A binder for this site on the molybdopterin synthase sulfur carrier subunit from a Chloroflexota bacterium had to cover a chemically mixed surface. Aromatic and aliphatic side chains lay among amides and acids, spread over β-strands and their neighboring loops, and burying a polar group there without giving it a partner would carry a cost. All structures and binding changes described here were computed, not measured in the lab.

Target sequence: MSVSIYIPSPFRTITGSKDYISAVGNTVEDILDSIEEQYPGFSHLVFDEQHKLPGHINIYLNNQEIHEIEGLQTKVRSGDQLAIIPALAGGTM

Starting binder, a nanobody of 117 residues: QVQLQESGGGLVQAGGSLRLSCAASGSTSNILQMGWYRQAPGKQRELVAVINSGGTGYADSVKGRFTISRDNAKNTVYLQMDSLRPEDTAVYYCNAIQNLGRVGEYWGQGTQVTVSS

The two are predicted to dock like this:
Amino acid sequence: MSVSIYIPSPFRTITGSKDYISAVGNTVEDILDSIEEQYPGFSHLVFDEQHKLPGHINIYLNNQEIHEIEGLQTKVRSGDQLAIIPALAGGTM
Amino acid sequence: QVQLQESGGGLVQAGGSLRLSCAASGSTSNILQMGWYRQAPGKQRELVAVINSGGTGYADSVKGRFTISRDNAKNTVYLQMDSLRPEDTAVYYCNAIQNLGRVGEYWGQGTQVTVSS
């Protein structure tokens, strides 16, 4: 499945100043792993040491936060839009 | 698309407080996140605080001193800045991330905060 991914301003150093990129995969996790293959270093921005989303990153699939669906295992369709949103860790540090 | 207007900046002595406001108008549906950035002279713009459906978040440099909040009835986001330091001197920008078919990032014009020693 081919999707477009919105890249927030703080992450654009890794994506070469692009605000949107394209990737293929069946789930949100597949898409994020595919992005790492295209842009080395991306996974350190979006995954913790346990390959989980840290609290300072929210991901939206077509305006719905993926934790309200199936998290990283949420399935995607061609033409879907992911948005990676920096949330900063609130009160946990 | 959303339109953002900051207010509440000014000159304040170190240790003092300011409250910034960001009024959202125009098309305000599907705002995924609002937040505050700041840019000091000669520095890159940095993310300071965010608010979204999952809660709030703060940069380490302001944690414990700044508080972001939202008044949904007024479509307004606030930044309460306490224990201000000279290094907090910057132009503060309100930011919104909104999806009206394509996700976009939208900015206010900025408001100057100057903290004197």

Numbering ran sequentially along each chain, with no antibody scheme. In the starting model, the binder's CDR1 lay against target Tyr60, Asn63 and Ile85, its CDR2 and framework met the target loop around Leu88, and its CDR3 reached target Tyr6, Tyr20 and Gln81. Every mutation was made in the binder, on the best design so far, called the parent.

Ser53 to Leu, in CDR2, was predicted to be an affinity-neutral change. The serine had only grazed target Tyr60, and the leucine found no lasting contact, so the added hydrophobic surface apparently went unused. The starting design remained the parent.

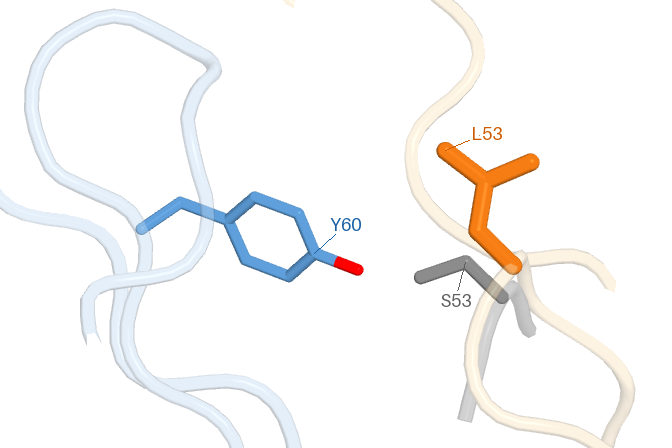
Ser53 to Leu beside target Tyr60, with the old side chain in gray, the new one in orange and target residues in blue. The close-ups each come from a single predicted structure, whose polar contacts are dashed; the text counts only contacts that most of the models share.

The Leu32 to Lys variant, in CDR1, was computed to bind more weakly than the parent and was dropped. Leucine had packed against target Tyr60 and Asn63, whereas the lysine variant could not be placed reliably. A flexible, charged side chain was probably a poor substitute for a compact hydrocarbon against the tyrosine ring.

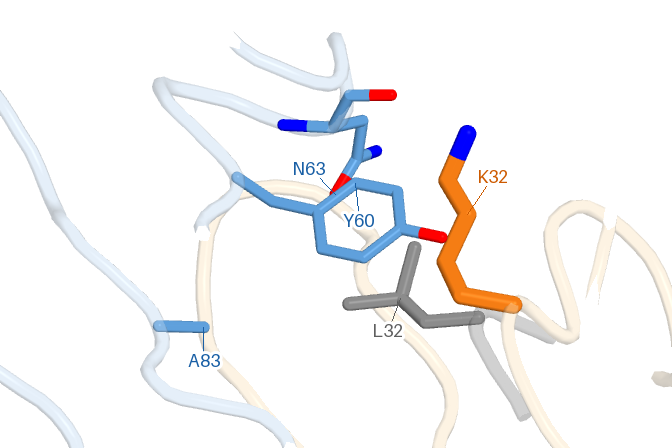
Leu32 to Lys, laid onto the parent's pose, with target Tyr60, Asn63 and Ala83.

With Gln33 to Tyr in CDR1 and Gly57 to Gln in CDR2, the binder was expected to bind less tightly. Gln33 had rested on target Ile85 and hydrogen-bonded to the backbone of Pro86, while Gly57 had brushed target Ala87 and Leu88. Losing the glutamine's bond was a plausible cause, but the pose was uncertain and the mutations could not be separated. Neither was kept.

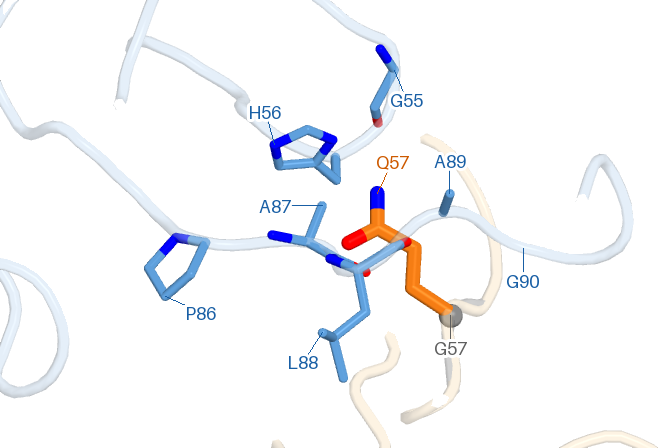
Gly57 to Gln, laid onto the parent's pose, with target Gly55, His56 and Pro86 through Gly90.

Set against the parent, a variant pairing Leu32 to Phe with Ala59 to Ser in CDR2 was inferior in predicted binding and was discarded. Ala59 had scarcely reached target Leu88, while Leu32 had packed on target Tyr60 and Asn63. A rigid ring may have fitted the leucine's space badly, although no dependable pose emerged and the serine could have contributed.

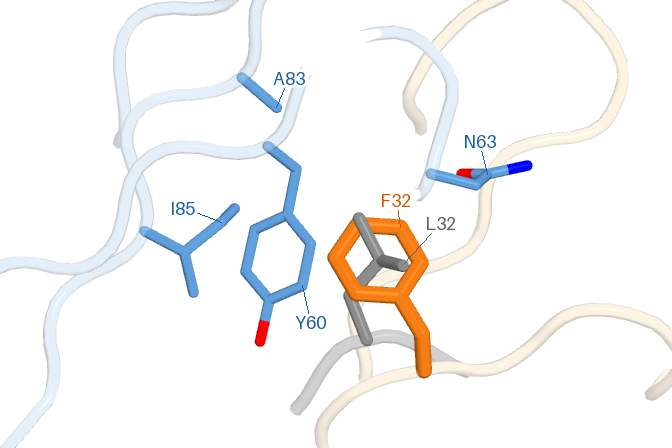
Leu32 to Phe with target Tyr60, Asn63, Ala83 and Ile85.

With Asn52 to Tyr, in CDR2, the modelled hold on the target tightened greatly. The asparagine had sat at the edge of contact with target Asn58, Tyr60 and Ala87. Tyrosine packed against target Asn58 and Glu65, its broad ring and polar tip plausibly suiting this polar patch. CDR1 also engaged more closely: binder Gln33 gained hydrogen bonds to target Asn58 and Tyr60, and the Leu32 backbone bonded to Tyr60. In CDR3, bonds from the Val103 backbone to target Gln81 and from Glu105 to target Ser9 were lost. This variant became the parent.

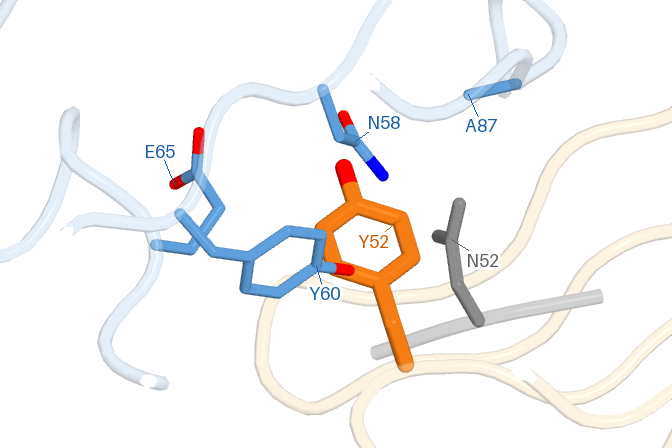
Asn52 to Tyr with target Asn58, Tyr60, Glu65 and Ala87.

Leu32 to Val together with Ser53 to Thr was predicted to be a strongly affinity-reducing change and was not retained. In this parent, Ser53 hydrogen-bonded to target Glu68, and Leu32 both packed on and bonded to target Tyr60. The variant had no well-defined pose. Both replacements branch close to the backbone and valine has less reach than leucine, so either might have disturbed these contacts.

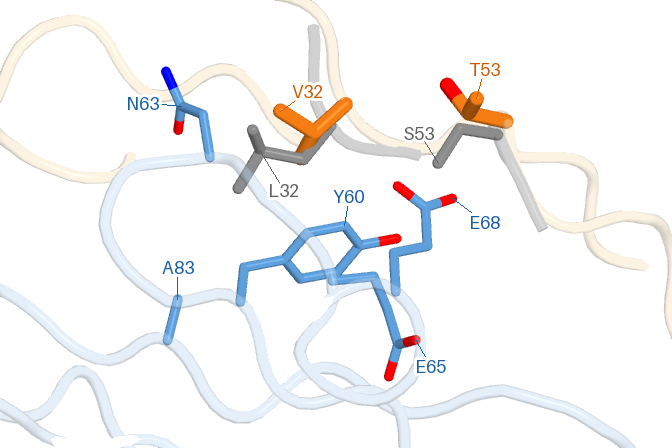
Leu32 to Val and Ser53 to Thr with target Tyr60, Asn63, Glu65, Glu68 and Ala83.

The Gly57 to Lys variant and the parent were computed to bind about equally. Glycine had lightly touched target Leu88 through Gly90, whereas lysine reached the backbone of target Gly55 and also hydrogen-bonded to Asn58. The pose shifted, and binder Val50 lost its packing on target Leu88, which may have offset the new bonds. The parent stood.

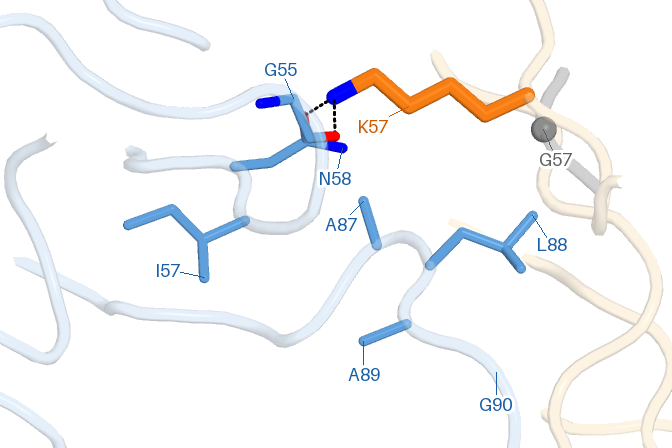
Gly57 to Lys with target Gly55, Ile57, Asn58 and Ala87 through Gly90.

With Gly101 to Asn, in CDR3, the binder was expected to bind about as tightly as before. The glycine backbone had hydrogen-bonded to target Gln81, which the asparagine only skimmed. That bond seemed dispensable, but the mutation offered no gain and was left out.

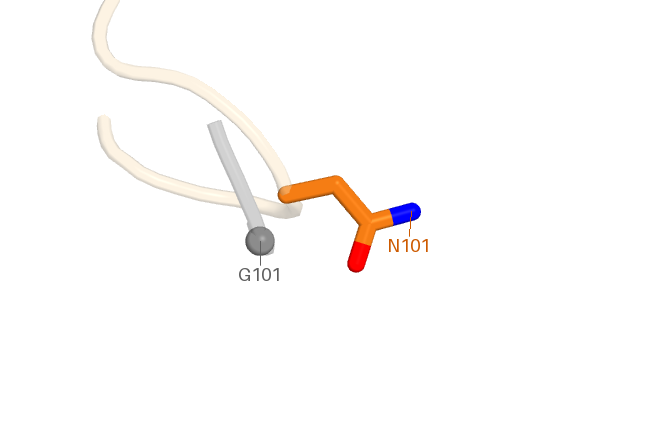
Gly101 to Asn, with no target residue near enough to be drawn.

A variant combining Thr56 to Gly in CDR2 with Asn99 to Leu in CDR3 was far inferior to the parent in predicted binding. Thr56 had made only glancing contact with the target's tail, Gly90 through Thr92, while Asn99 had hydrogen-bonded to target Asn63 and Gln81. Leucine resembles asparagine in size but cannot make side-chain hydrogen bonds, which made it the likelier cause. With no trustworthy pose, a more flexible CDR2 could not be excluded. Both mutations were dropped.

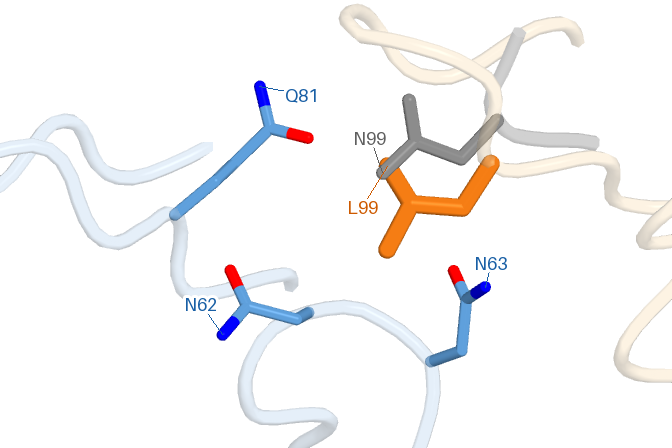
Asn99 to Leu with target Asn62, Asn63 and Gln81.

With Tyr52 to Met, the modelled hold loosened. Methionine made only faint contact with target Asn58, Tyr60 and Glu65, and new hydrogen bonds from binder Ser53 and the Gly54 backbone to Glu65 did not compensate. Since asparagine had also sat loosely here, the ring's broad, rigid face was probably what mattered. Tyr52 stayed.

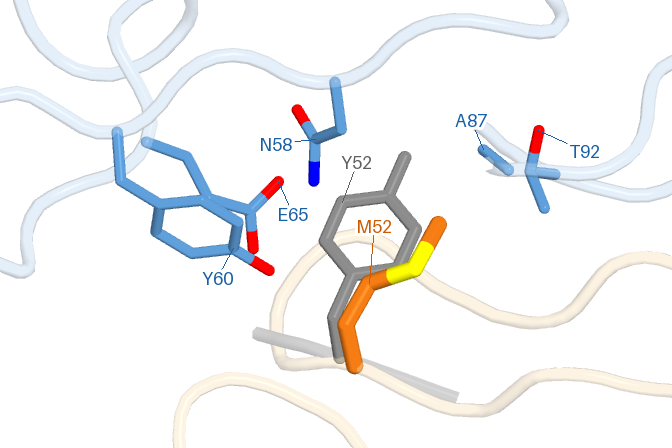
Tyr52 to Met with target Asn58, Tyr60, Glu65, Ala87 and Thr92.

Gly57 to Lys combined with Gly104 to Ser in CDR3 was predicted to be an affinity-enhancing change. Lysine again bonded to target Asn58 and the Gly55 backbone, and the pose again shifted. The binder's Asn99 backbone gained a bond to target Asn63, while the Leu32 backbone bond to target Tyr60 and the Val50 packing on target Leu88 were lost. Neither glycine nor serine at 104 held a steady target contact. Because lysine alone had been neutral, serine may have helped indirectly, perhaps by restraining CDR3, but it was never tested alone. The pair was carried forward in the new parent.

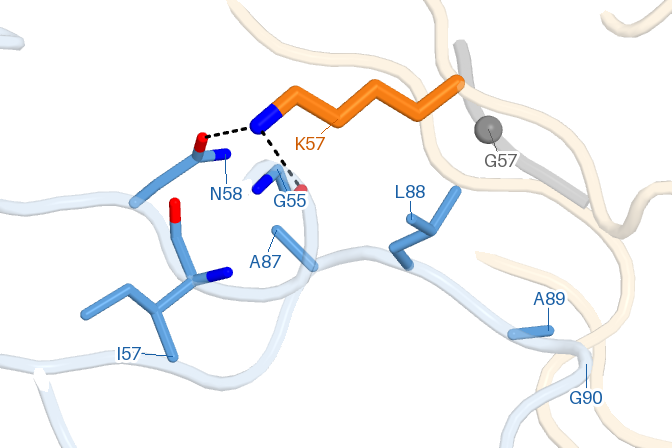
Gly57 to Lys in the double variant, with target Gly55, Ile57, Asn58 and Ala87 through Gly90.

The Asn99 to Phe variant was computed to bind much more weakly than this parent and was rejected. Phenylalanine packed on target Asn62, Gln81 and Ala83, and the binder's Gly54 backbone gained a bond to target Glu68, but the asparagine's hydrogen bonds to target Asn63 and Gln81 were gone. This single mutation suggested that nonpolar packing could not replace the pairing of amides.

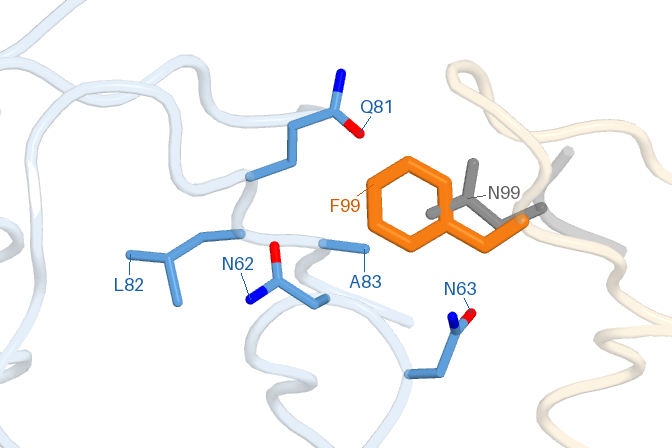
Asn99 to Phe with target Asn62, Asn63, Gln81, Leu82 and Ala83.

With Gln33 to Trp and Asn99 to His, the binder was expected to bind far less tightly, and neither mutation was adopted. Gln33 had bonded to target Asn58, Tyr60 and the Pro86 backbone, and Asn99 to target Asn63 and Gln81. Both new rings can hydrogen-bond, but probably not with the geometry of the amides they replaced. The complex was too uncertain to show which did more harm.

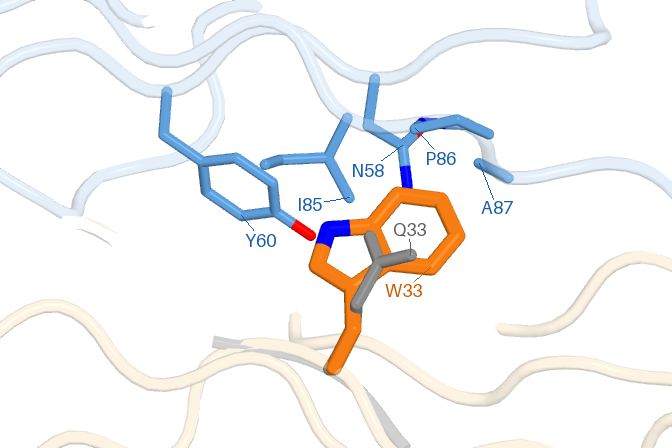
Gln33 to Trp, laid onto the parent's pose, with target Asn58, Tyr60, Ile85, Pro86 and Ala87.

Compared with the parent, the Lys57 to Arg variant showed inferior predicted binding. Arginine kept the bonds to target Asn58 and the Gly55 backbone, bonded to the backbone of target Ile57, and packed on target Gly55 and His56. These richer contacts did not explain the loss. Lysine was retained.

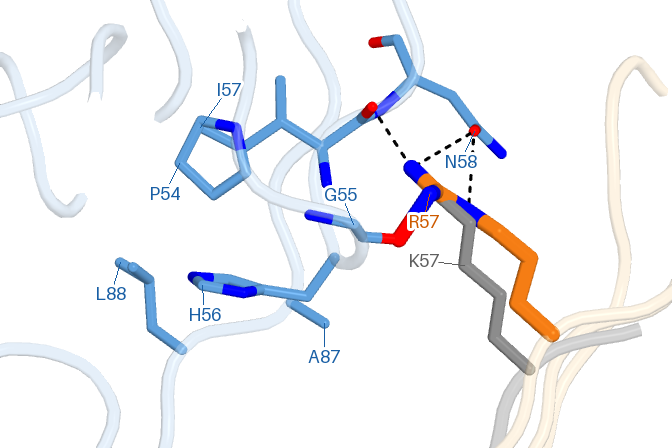
Lys57 to Arg with target Pro54 through Asn58, Ala87 and Leu88.

With Asn30 to Ser, in CDR1, the modelled hold was essentially unchanged. Both residues lay just within reach of target Asn63, so there was apparently little to lose at this rim position. The parent kept its asparagine.

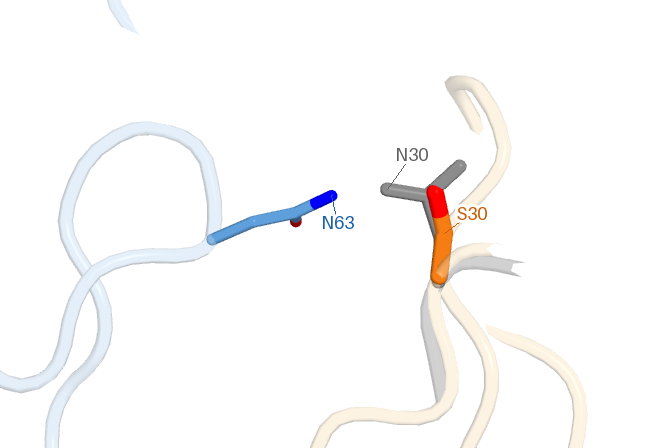
Asn30 to Ser beside target Asn63.

Ile97 to Trp, in CDR3, was predicted to be an affinity-enhancing change. Isoleucine had packed only on target Ile85, whereas the indole spanned Tyr6, Ile85 and Pro86, and the binder's Leu32 backbone regained its bond to target Tyr60. A large aromatic face likely suited this mostly nonpolar patch by covering surface that isoleucine could not reach. This variant became the parent.

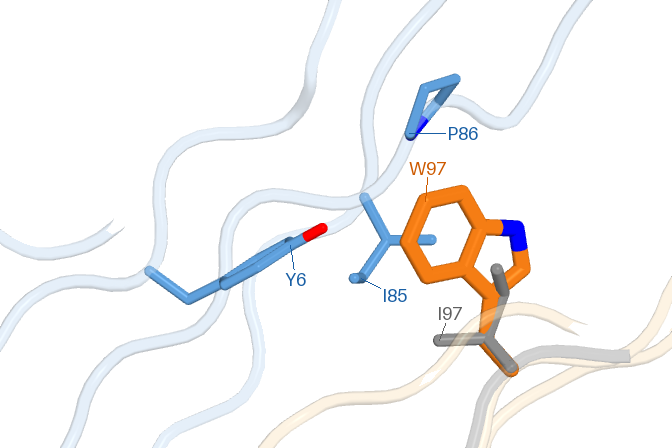
Ile97 to Trp with target Tyr6, Ile85 and Pro86.

The Leu32 to Pro variant was computed to bind more weakly than the parent and was set aside. Proline still packed on target Tyr60 but lost the backbone bond to it and the contact with target Asn63. Its short side chain and lack of a backbone NH offered a likely explanation.

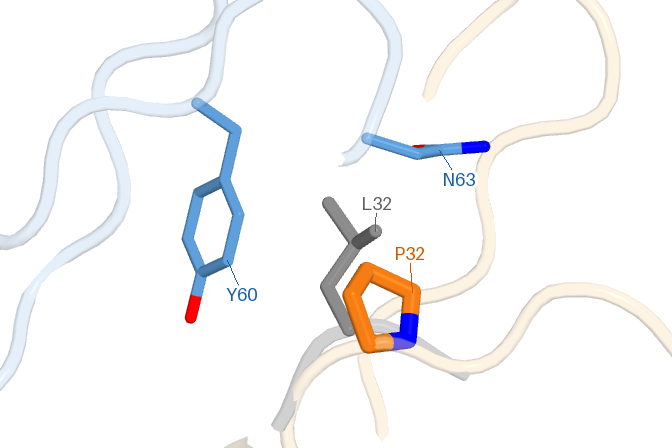
Leu32 to Pro with target Tyr60 and Asn63.

With Gln33 to Glu and Trp97 to Ile, the binder was expected to bind less tightly. Glutamate kept the bonds to target Asn58 and Tyr60 but not the one to the Pro86 backbone, consistent with the loss of an amide donor. Isoleucine reached only target Ile85. As the pose shifted, binder Asn30 gained a bond to target Asn63 and Lys57 packed on target Gly55. However, binder Leu47 left target Leu88, Lys57 lost a bond to the target's Ile57 backbone, and the Leu32 backbone bond broke. Undoing the tryptophan might alone have explained the decline, so the glutamate's share was unresolved. Neither mutation was kept.

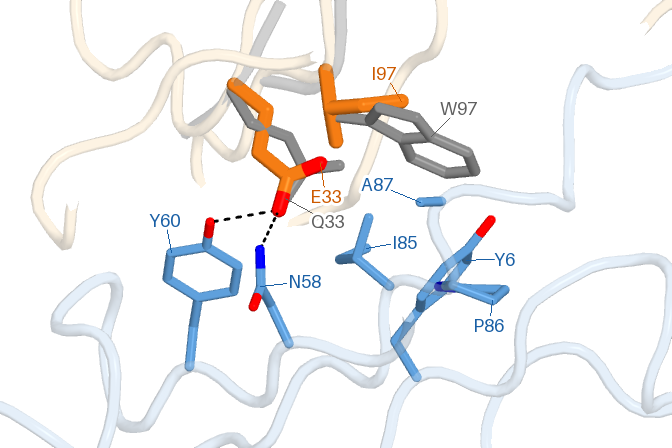
Gln33 to Glu and Trp97 to Ile with target Tyr6, Asn58, Tyr60, Ile85, Pro86 and Ala87.

The best design overall carried Asn52 to Tyr, Gly57 to Lys, Ile97 to Trp and Gly104 to Ser. It had a confidently modelled interface and was predicted to bind far better than the starting nanobody.

Final sequence: QVQLQESGGGLVQAGGSLRLSCAASGSTSNILQMGWYRQAPGKQRELVAVIYSGGTKYADSVKGRFTISRDNAKNTVYLQMDSLRPEDTAVYYCNAWQNLGRVSEYWGQGTQVTVSS

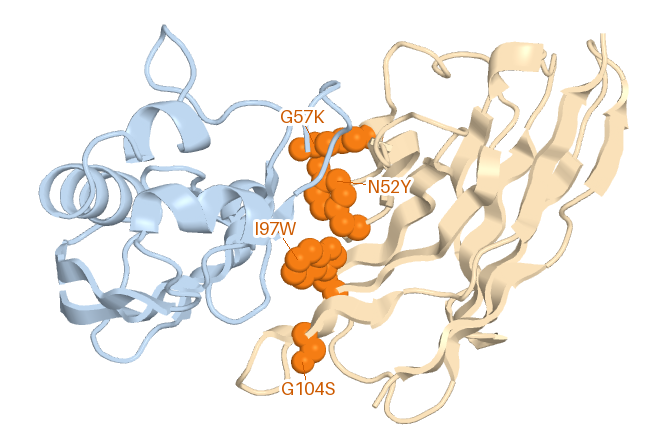
The final complex, with the target in pale blue, the binder in pale orange and side chains that differ from the start as orange spheres.

For this target, the predictions favored aromatic side chains where a smaller binder residue had left surface uncovered: Tyr52 against target Asn58 and Glu65, and Trp97 across target Tyr6, Ile85 and Pro86. They favored amides where hydrogen bonds were already matched, with binder Gln33 facing target Asn58, Tyr60 and the Pro86 backbone, and Asn99 facing target Asn63 and Gln81. Leucine was preferred at binder position 32, against target Tyr60, and lysine at 57, toward target Gly55 and Asn58, though the lysine brought a gain only alongside Ser104. Around this core, binder Leu47 and Val50 covered target Ala87, Ser53 bonded to target Glu68, Arg102 formed a salt bridge with target Asp19, and Val103 packed on target Tyr6. The substitutions tried at binder positions 30 and 101 made little difference.

The predictions argued against replacing Leu32, exchanging Tyr52 for a flexible chain, putting arginine at 57, or trading the amides at 33 and 99 for rings or hydrocarbons, although the evidence at 33 came only from paired mutations. Added contacts did not help in the models unless the side chain also suited the target groups around it.